# Mutating a minibinder against a Cerasicoccus STAS domain-containing protein

Target, a STAS domain-containing protein from Cerasicoccus: MKLNIDSIELSNGRITCFLNGVLDTNTSLQFDEYIHTRLSPKVKAVALDLKDLNYISSAGLRSFAKLRREMTSRGGQLVFANLSPQVEKVFDIVKAIPLREVFSSTAEMDAYLKNVQEGV

Starting minibinder, 72 residues: SSEEEERERLIEELARSIHRLLEAQHVSGPGLFEFIKEELEEYFVNAPLEEVRKEVEEHRKMVAEQNAKEAQ

Here is the predicted structure of the unmutated complex.
């Protein structure tokens, strides 16, 4: 399966990534590399817009957990928005794992991040 | 200690349940159970035992509600 990633980078240390397709074993490696090349020490917030993400595998969950740990270690934030029904069900199942900042719209996500970044 | 043993049993119970639920959603693969368990251990690392009990009980209720709907 295929994954396309686009991103918007702001000078205030925020990156928003738009994932289109699936996160399986192969595309999760692609996602990890994409993030790695963009996650400079100045990045304090990563937002993942999952509107067009149709499936997430165990490898995808590992990638998100790894990214969350990195963002936590730097005092930053990892947030998610616009989950598809299948991905939402997976997130509901694993909600005790640290995928907590999930928003139903981009507007809510942006407002949350603006408030957090004013304290950074 | 008996509290540490209970904490480990509760985390393992939760990990096994999450693993089964993920498999039902076609999320599977080698090491998935161990991944879930490690993430839960990290998630609860500073949580008092009472909080672990609460999270497990809420999870049990969710699973029981799901099973009751499917039995109808």
């Amino acid at each position: 399966m295929k994954l396309n990633i686009d991103s918007i980078e702001l000078s205030n240390g925020r990156i928003t990534c738009f994932l289109n397709g699936v996160l399986d074993t192969n595309t999760s490696l692609q996602f990890d590399e994409y993030i790695h090349t963009r996650l400079s020490p100045k990045v304090k917030a990563v937002a993942l817009d999952l509107k067009d993400l149709n499936y997430i595998s165990s490898a995808g969950l590992r990638s998100f957990a790894k990214l969350r740990r990195e963002m936590t270690s730097r005092g930053g934030q990892l947030v998610f928005a616009n989950l598809s029904p299948q991905v939402e069900k997976v997130f509901d199942i694993v909600k005790a794992i640290p995928l907590r900042e999930v928003f139903s719209s981009t507007a809510e996500m942006d407002a949350y991040l603006k408030n957090v970044q004013e304290g950074v | 200690s008996s509290e540490e043993e209970e904490r480990e049993r509760l985390i393992e119970e939760l990990a096994r349940s999450i693993h089964r639920l993920l498999e039902a959603q076609h999320v599977s693969g080698p090491g998935l159970f161990e991944f879930i368990k490690e993430e839960l251990e990290e998630y609860f690392v500073n949580a008092p035992l009472e909080e672990v009990r609460k999270e497990v009980e809420e999870h049990r209720k969710m699973v029981a509600e799901q099973n009751a709907k499917e039995a109808q």

All effects on binding were computed rather than measured, as were the structures.

## The site

The target offered a hydrophobic surface, including L61, I93, V94, A96 and I97, with basic residues nearby. Binder helix 1 lay against target K89, I93 and V94. The following loop hydrogen-bonded through its backbone to target Y55, S58 and R62, and helix 2 reached across target L61, A65, R69 and A96.

Each trial mutated the parent, meaning the best design so far, and was compared with it.

## Trial 1: I36L

Binder I36, in helix 2, only grazed target I97. With I36L made, binding was predicted to be far better, and the variant became the parent.

Leucine also just brushed I97, but contacts appeared elsewhere: binder L40 with target I97, binder E55 with target A96, and a hydrogen bond from binder H59 to the target's I93 backbone. Moving the side-chain branch outward may have let the helices settle more snugly.

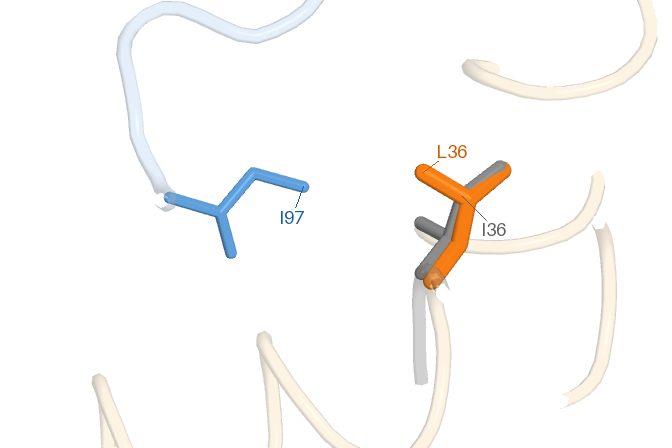
I36L beside target I97, with the old side chain gray, the new one orange and the target blue. These views use one predicted model apiece and draw its polar contacts as dashes; the discussion ignores those that don't recur across predictions.

## Trial 2: Y43H

Binder Y43, in helix 2, rested against target A96 and R100 and hydrogen-bonded to the latter. Against the parent, the Y43H variant won on predicted affinity, making I36L+Y43H the new parent.

Histidine gave up R100, hydrogen-bonded to the target's A96 backbone and met target P98. The smaller ring probably suited this loop, whose backbone offered a less mobile partner than an arginine side chain.

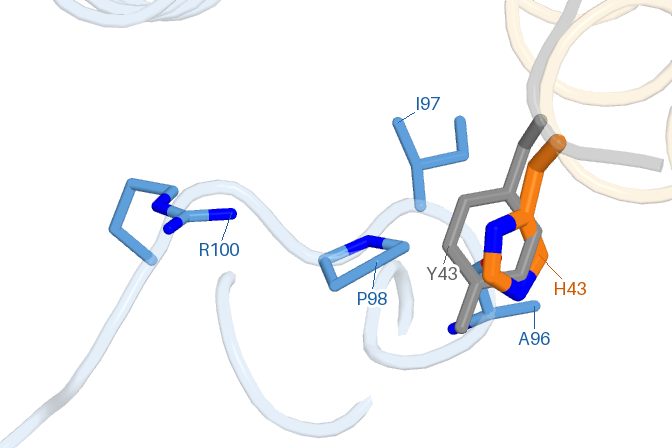
Y43H with target A96, I97, P98 and R100.

## Trial 3: V27E

V27, in the binder's loop, nestled against target Y55, S57 and S58. Following V27E, the modelled complex was far less stable, so valine stayed.

Glutamate kept only Y55, and binder S28 lost its backbone hydrogen bond to target S58. A compact nonpolar side chain likely seated the loop in a way that a long, charged one could not.

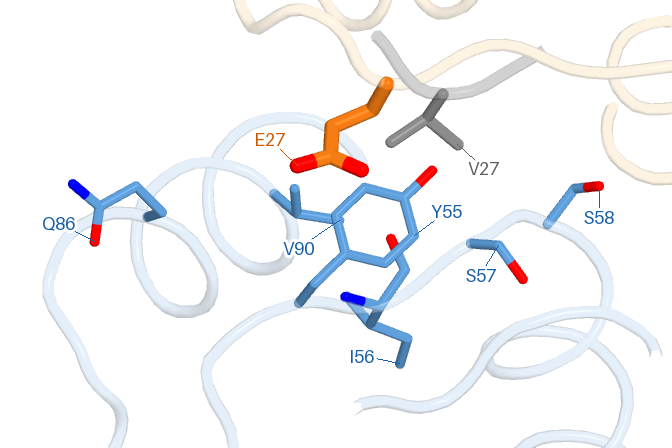
V27E among target residues including Y55, S57 and S58.

## Trial 4: F44Y

Binder F44, in helix 2, touched target A96. With tyrosine there, binding was expected to be comparable, and the parent was kept.

The new ring also touched A96, suggesting that the added hydroxyl was tolerated but contributed little.

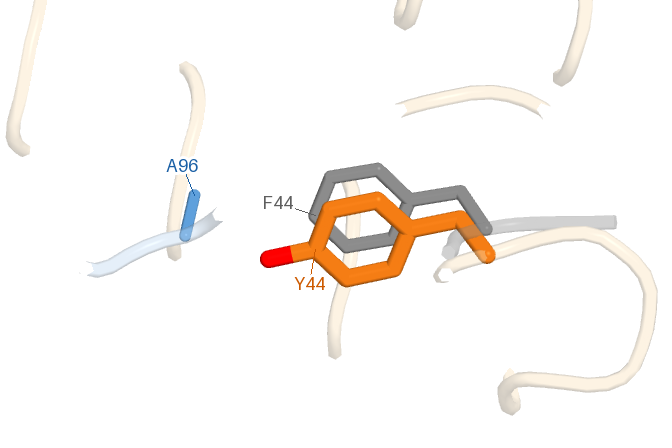
F44Y next to target A96.

## Trial 5: K61R

Binder K61, in helix 3, had no lasting contact with the target. The K61R variant tied with the parent on predicted affinity and was not carried forward.

Arginine found no steady partner either. Exchanging positive residues away from the interface presumably changed little.

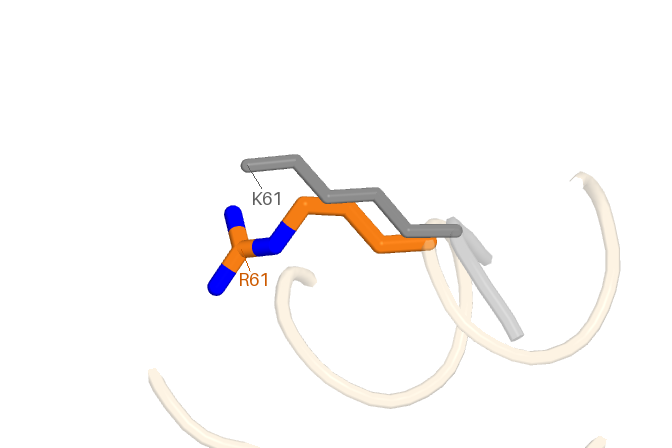
K61R, with no target residue near enough to draw.

## Trial 6: L21M

Binder L21, in helix 1, leaned on target I93. After L21M, the complex was computed to be much less stable, and the mutation was dropped.

Methionine still reached I93, but binder L22, V27 and F44 lost target V90, Y55 and A96, respectively. Leucine's branched shape may have braced the wider interface better than a flexible chain did.

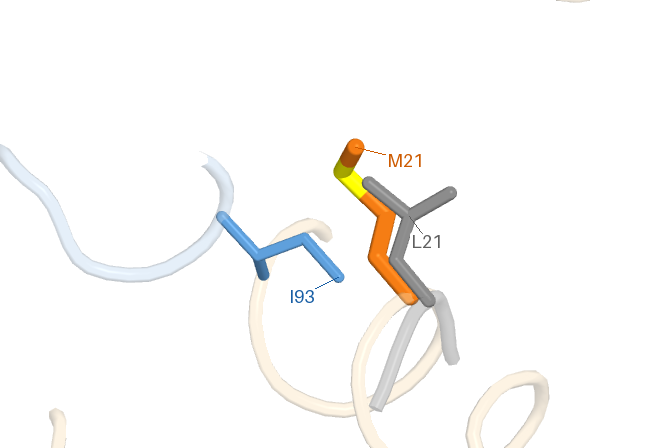
L21M beside target I93.

## Trial 7: F35S

Binder F35, in helix 2, covered target L61, R62 and A65. With serine in its place, predicted binding was far poorer, so the parent stood.

Serine touched only R62. Although binder L22 gained target L61, binder I18, V27 and F44 lost target I93, Y55 and A96, respectively. The small polar residue probably left unfilled a hydrophobic space that the ring had occupied.

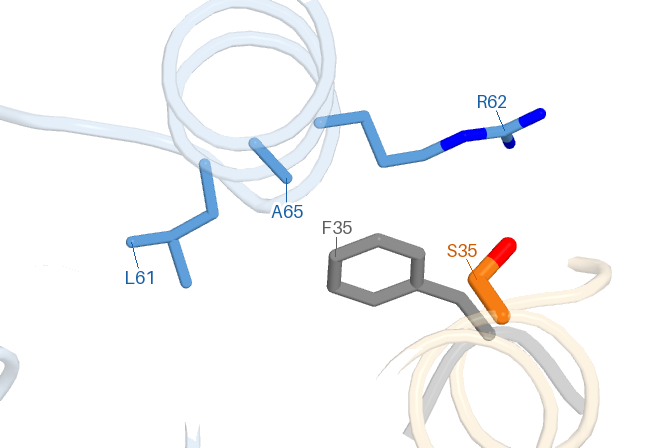
F35S with target L61, R62 and A65.

## Trial 8: E55H

Binder E55, in helix 3, lay against target A96. In computed affinity, E55H was about level with the parent, which was retained.

Histidine made the same contact, which apparently did not depend on a negative charge.

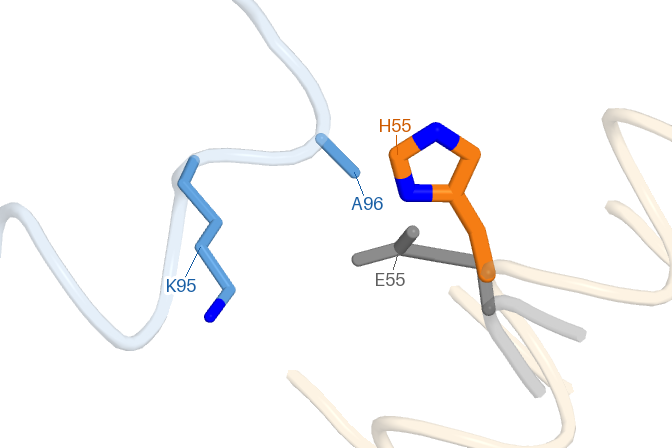
E55H near target K95 and A96.

## Trial 9: L14F

Binder L14, in helix 1, made only glancing contact with target A96. Following L14F, the predicted complex was far less stable, and leucine was kept.

Phenylalanine pressed against A96, but binder L40 lost its own contact there. Binder V27 also left target Y55, and the salt bridge from binder E42 to target R69 disappeared. The larger ring may have gained its contact by displacing its neighbours.

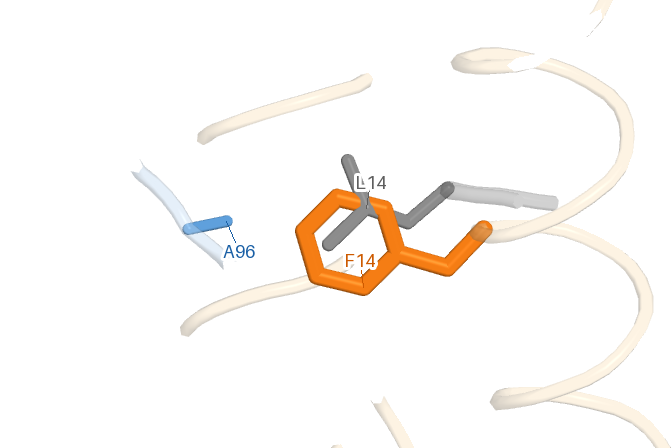
L14F beside target A96.

## Trial 10: L21K

Binder L21, resting on target I93, was next changed to lysine. With this mutation, binding was expected to be far weaker, and the parent remained.

Lysine still touched I93, and binder E42 gained a salt bridge to target R68. However, binder I18, L22 and V27 lost target I93, V90 and Y55, respectively. As with methionine, an unbranched chain seemed a poor substitute for leucine, and charge near a hydrophobic patch may have added a cost.

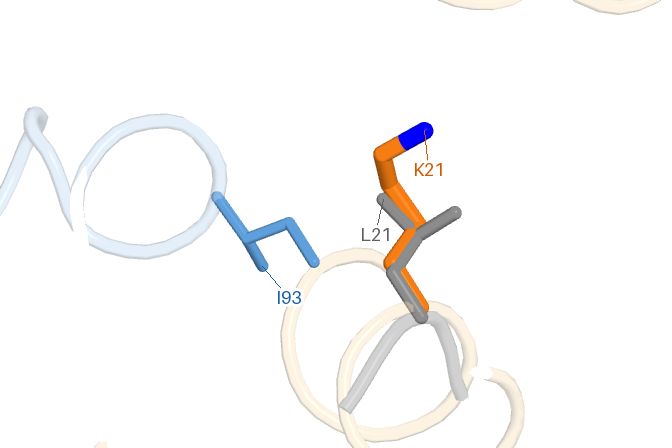
L21K next to target I93.

## Trial 11: L22M

Binder L22, in helix 1, sat among target V90, I93 and V94. Against the parent, L22M lost heavily on predicted affinity and was set aside.

Methionine kept V94 and reached target L61, but gave up V90 and I93. Both side chains are hydrophobic, so shape was the likelier cause.

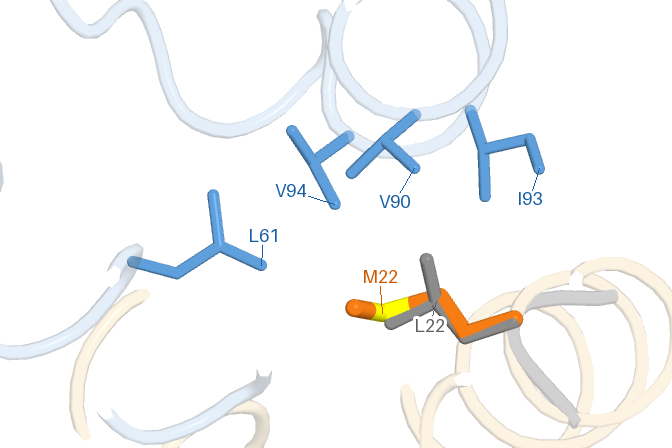
L22M with target L61, V90, I93 and V94.

## Trial 12: Q25R

Binder Q25, late in helix 1, lay along target K89. After Q25R, the complex was predicted to be far less stable, so glutamine stayed.

The variant could not be placed reliably on the target, leaving no contacts to explain the result. Repulsion between arginine and K89 was one possibility.

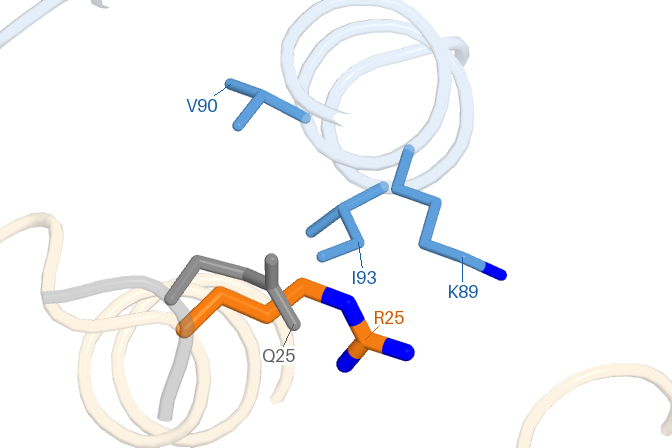
Q25R near target K89, V90 and I93.

## Trial 13: E39V

Binder E39, in helix 2, formed salt bridges with target R68 and R69 and touched target I97. With valine substituted, modelled binding was much poorer, and the parent was kept.

Valine touched target I97 and P98 but could form no salt bridge. Binder I18 and V27 also lost target I93 and Y55, respectively. The added nonpolar contact probably could not repay the lost charge pairing.

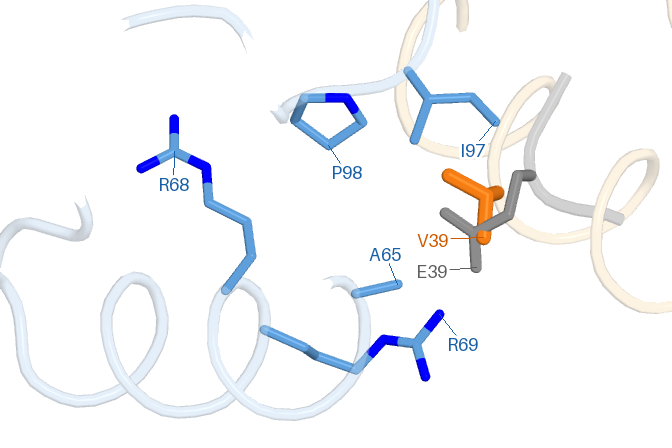
E39V with target A65, R68, R69, I97 and P98.

## Trial 14: L40W

Binder L40, in helix 2, contacted target A96 and I97. The L40W variant lost to the parent on computed affinity and was not adopted.

Tryptophan kept only I97. Binder H43 came away from target P98, and binder F44 and E55 from target A96, suggesting that the bulky ring held its neighbours off this target loop.

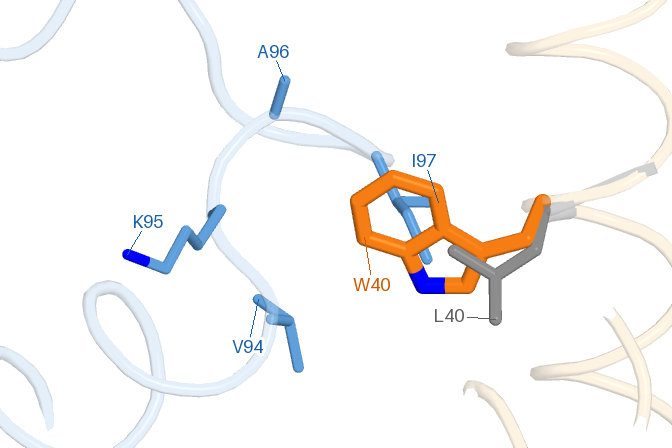
L40W beside target V94, K95, A96 and I97.

## Trial 15: L22A

Binder L22, in contact with target V90, I93 and V94, was shortened to alanine. The resulting complex was predicted to be far less stable, and leucine remained.

No dependable bound arrangement emerged, so new contacts could not be read. A methyl group was probably too small for this patch, consistent with the need for leucine's shape that L22M had suggested.

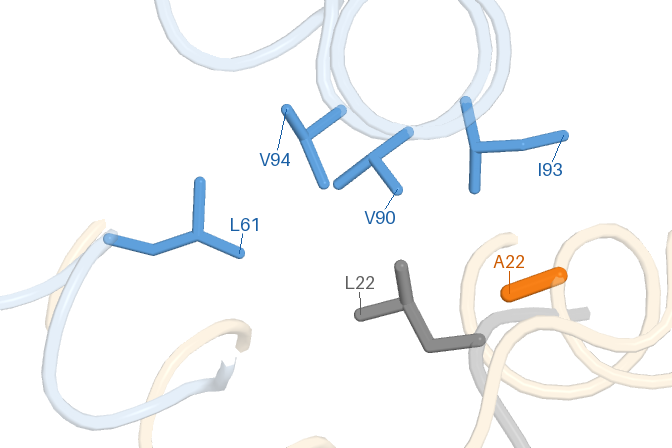
L22A with target L61, V90, I93 and V94.

## Trial 16: L40I

Binder L40, lying against target A96 and I97, was exchanged for its isomer. With L40I made, binding was predicted to be comparable, and the parent was retained.

Isoleucine kept I97 and lost A96, just as tryptophan had. Tryptophan's penalty therefore more likely came from its bulk than from that missing contact.

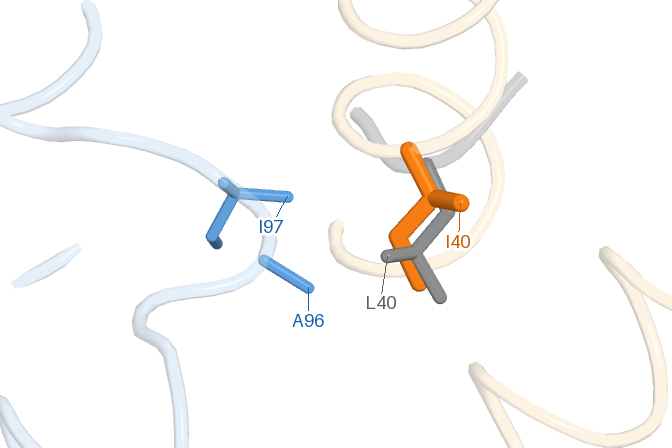
L40I next to target A96 and I97.

## The final design

The best design was I36L+Y43H, predicted to bind far better than the start, with a confidently modelled interface.

Final sequence: SSEEEERERLIEELARSIHRLLEAQHVSGPGLFEFLKEELEEHFVNAPLEEVRKEVEEHRKMVAEQNAKEAQ

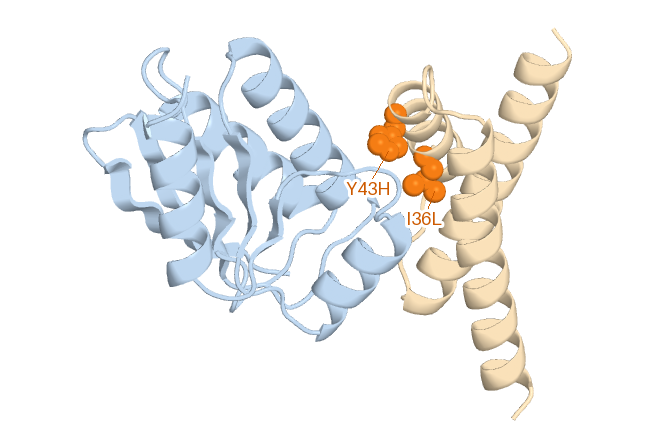
The whole final complex, with the target pale blue, the binder pale orange and the I36L+Y43H side chains as orange spheres.

## What this target wants from a binder

The predictions favored closely fitted hydrophobic side chains at the core of the interface: binder L21 and L22 on the target patch around I93, the F35 ring over target L61, R62 and A65, and compact V27 in the loop beside target Y55 and S58. Leucine was strongly favored over isoleucine at binder position 36, apparently by helping other residues reach the target.

Among polar residues, they favored glutamate at binder position 39 facing target R68 and R69, histidine at 43 bonding to the target's A96 backbone, and glutamine over arginine at 25, beside target K89. The binder mutations L40I, F44Y, E55H and K61R were tolerated without clear gain.

On the binder, the predictions argued against bulky rings at 14 and 40, small replacements at 22 and 35, new charges at 21, 25 and 27, and removing the charge at 39. Even methionine for leucine at 21 or 22 carried a large predicted cost, suggesting that this surface required a matching shape as well as hydrophobicity.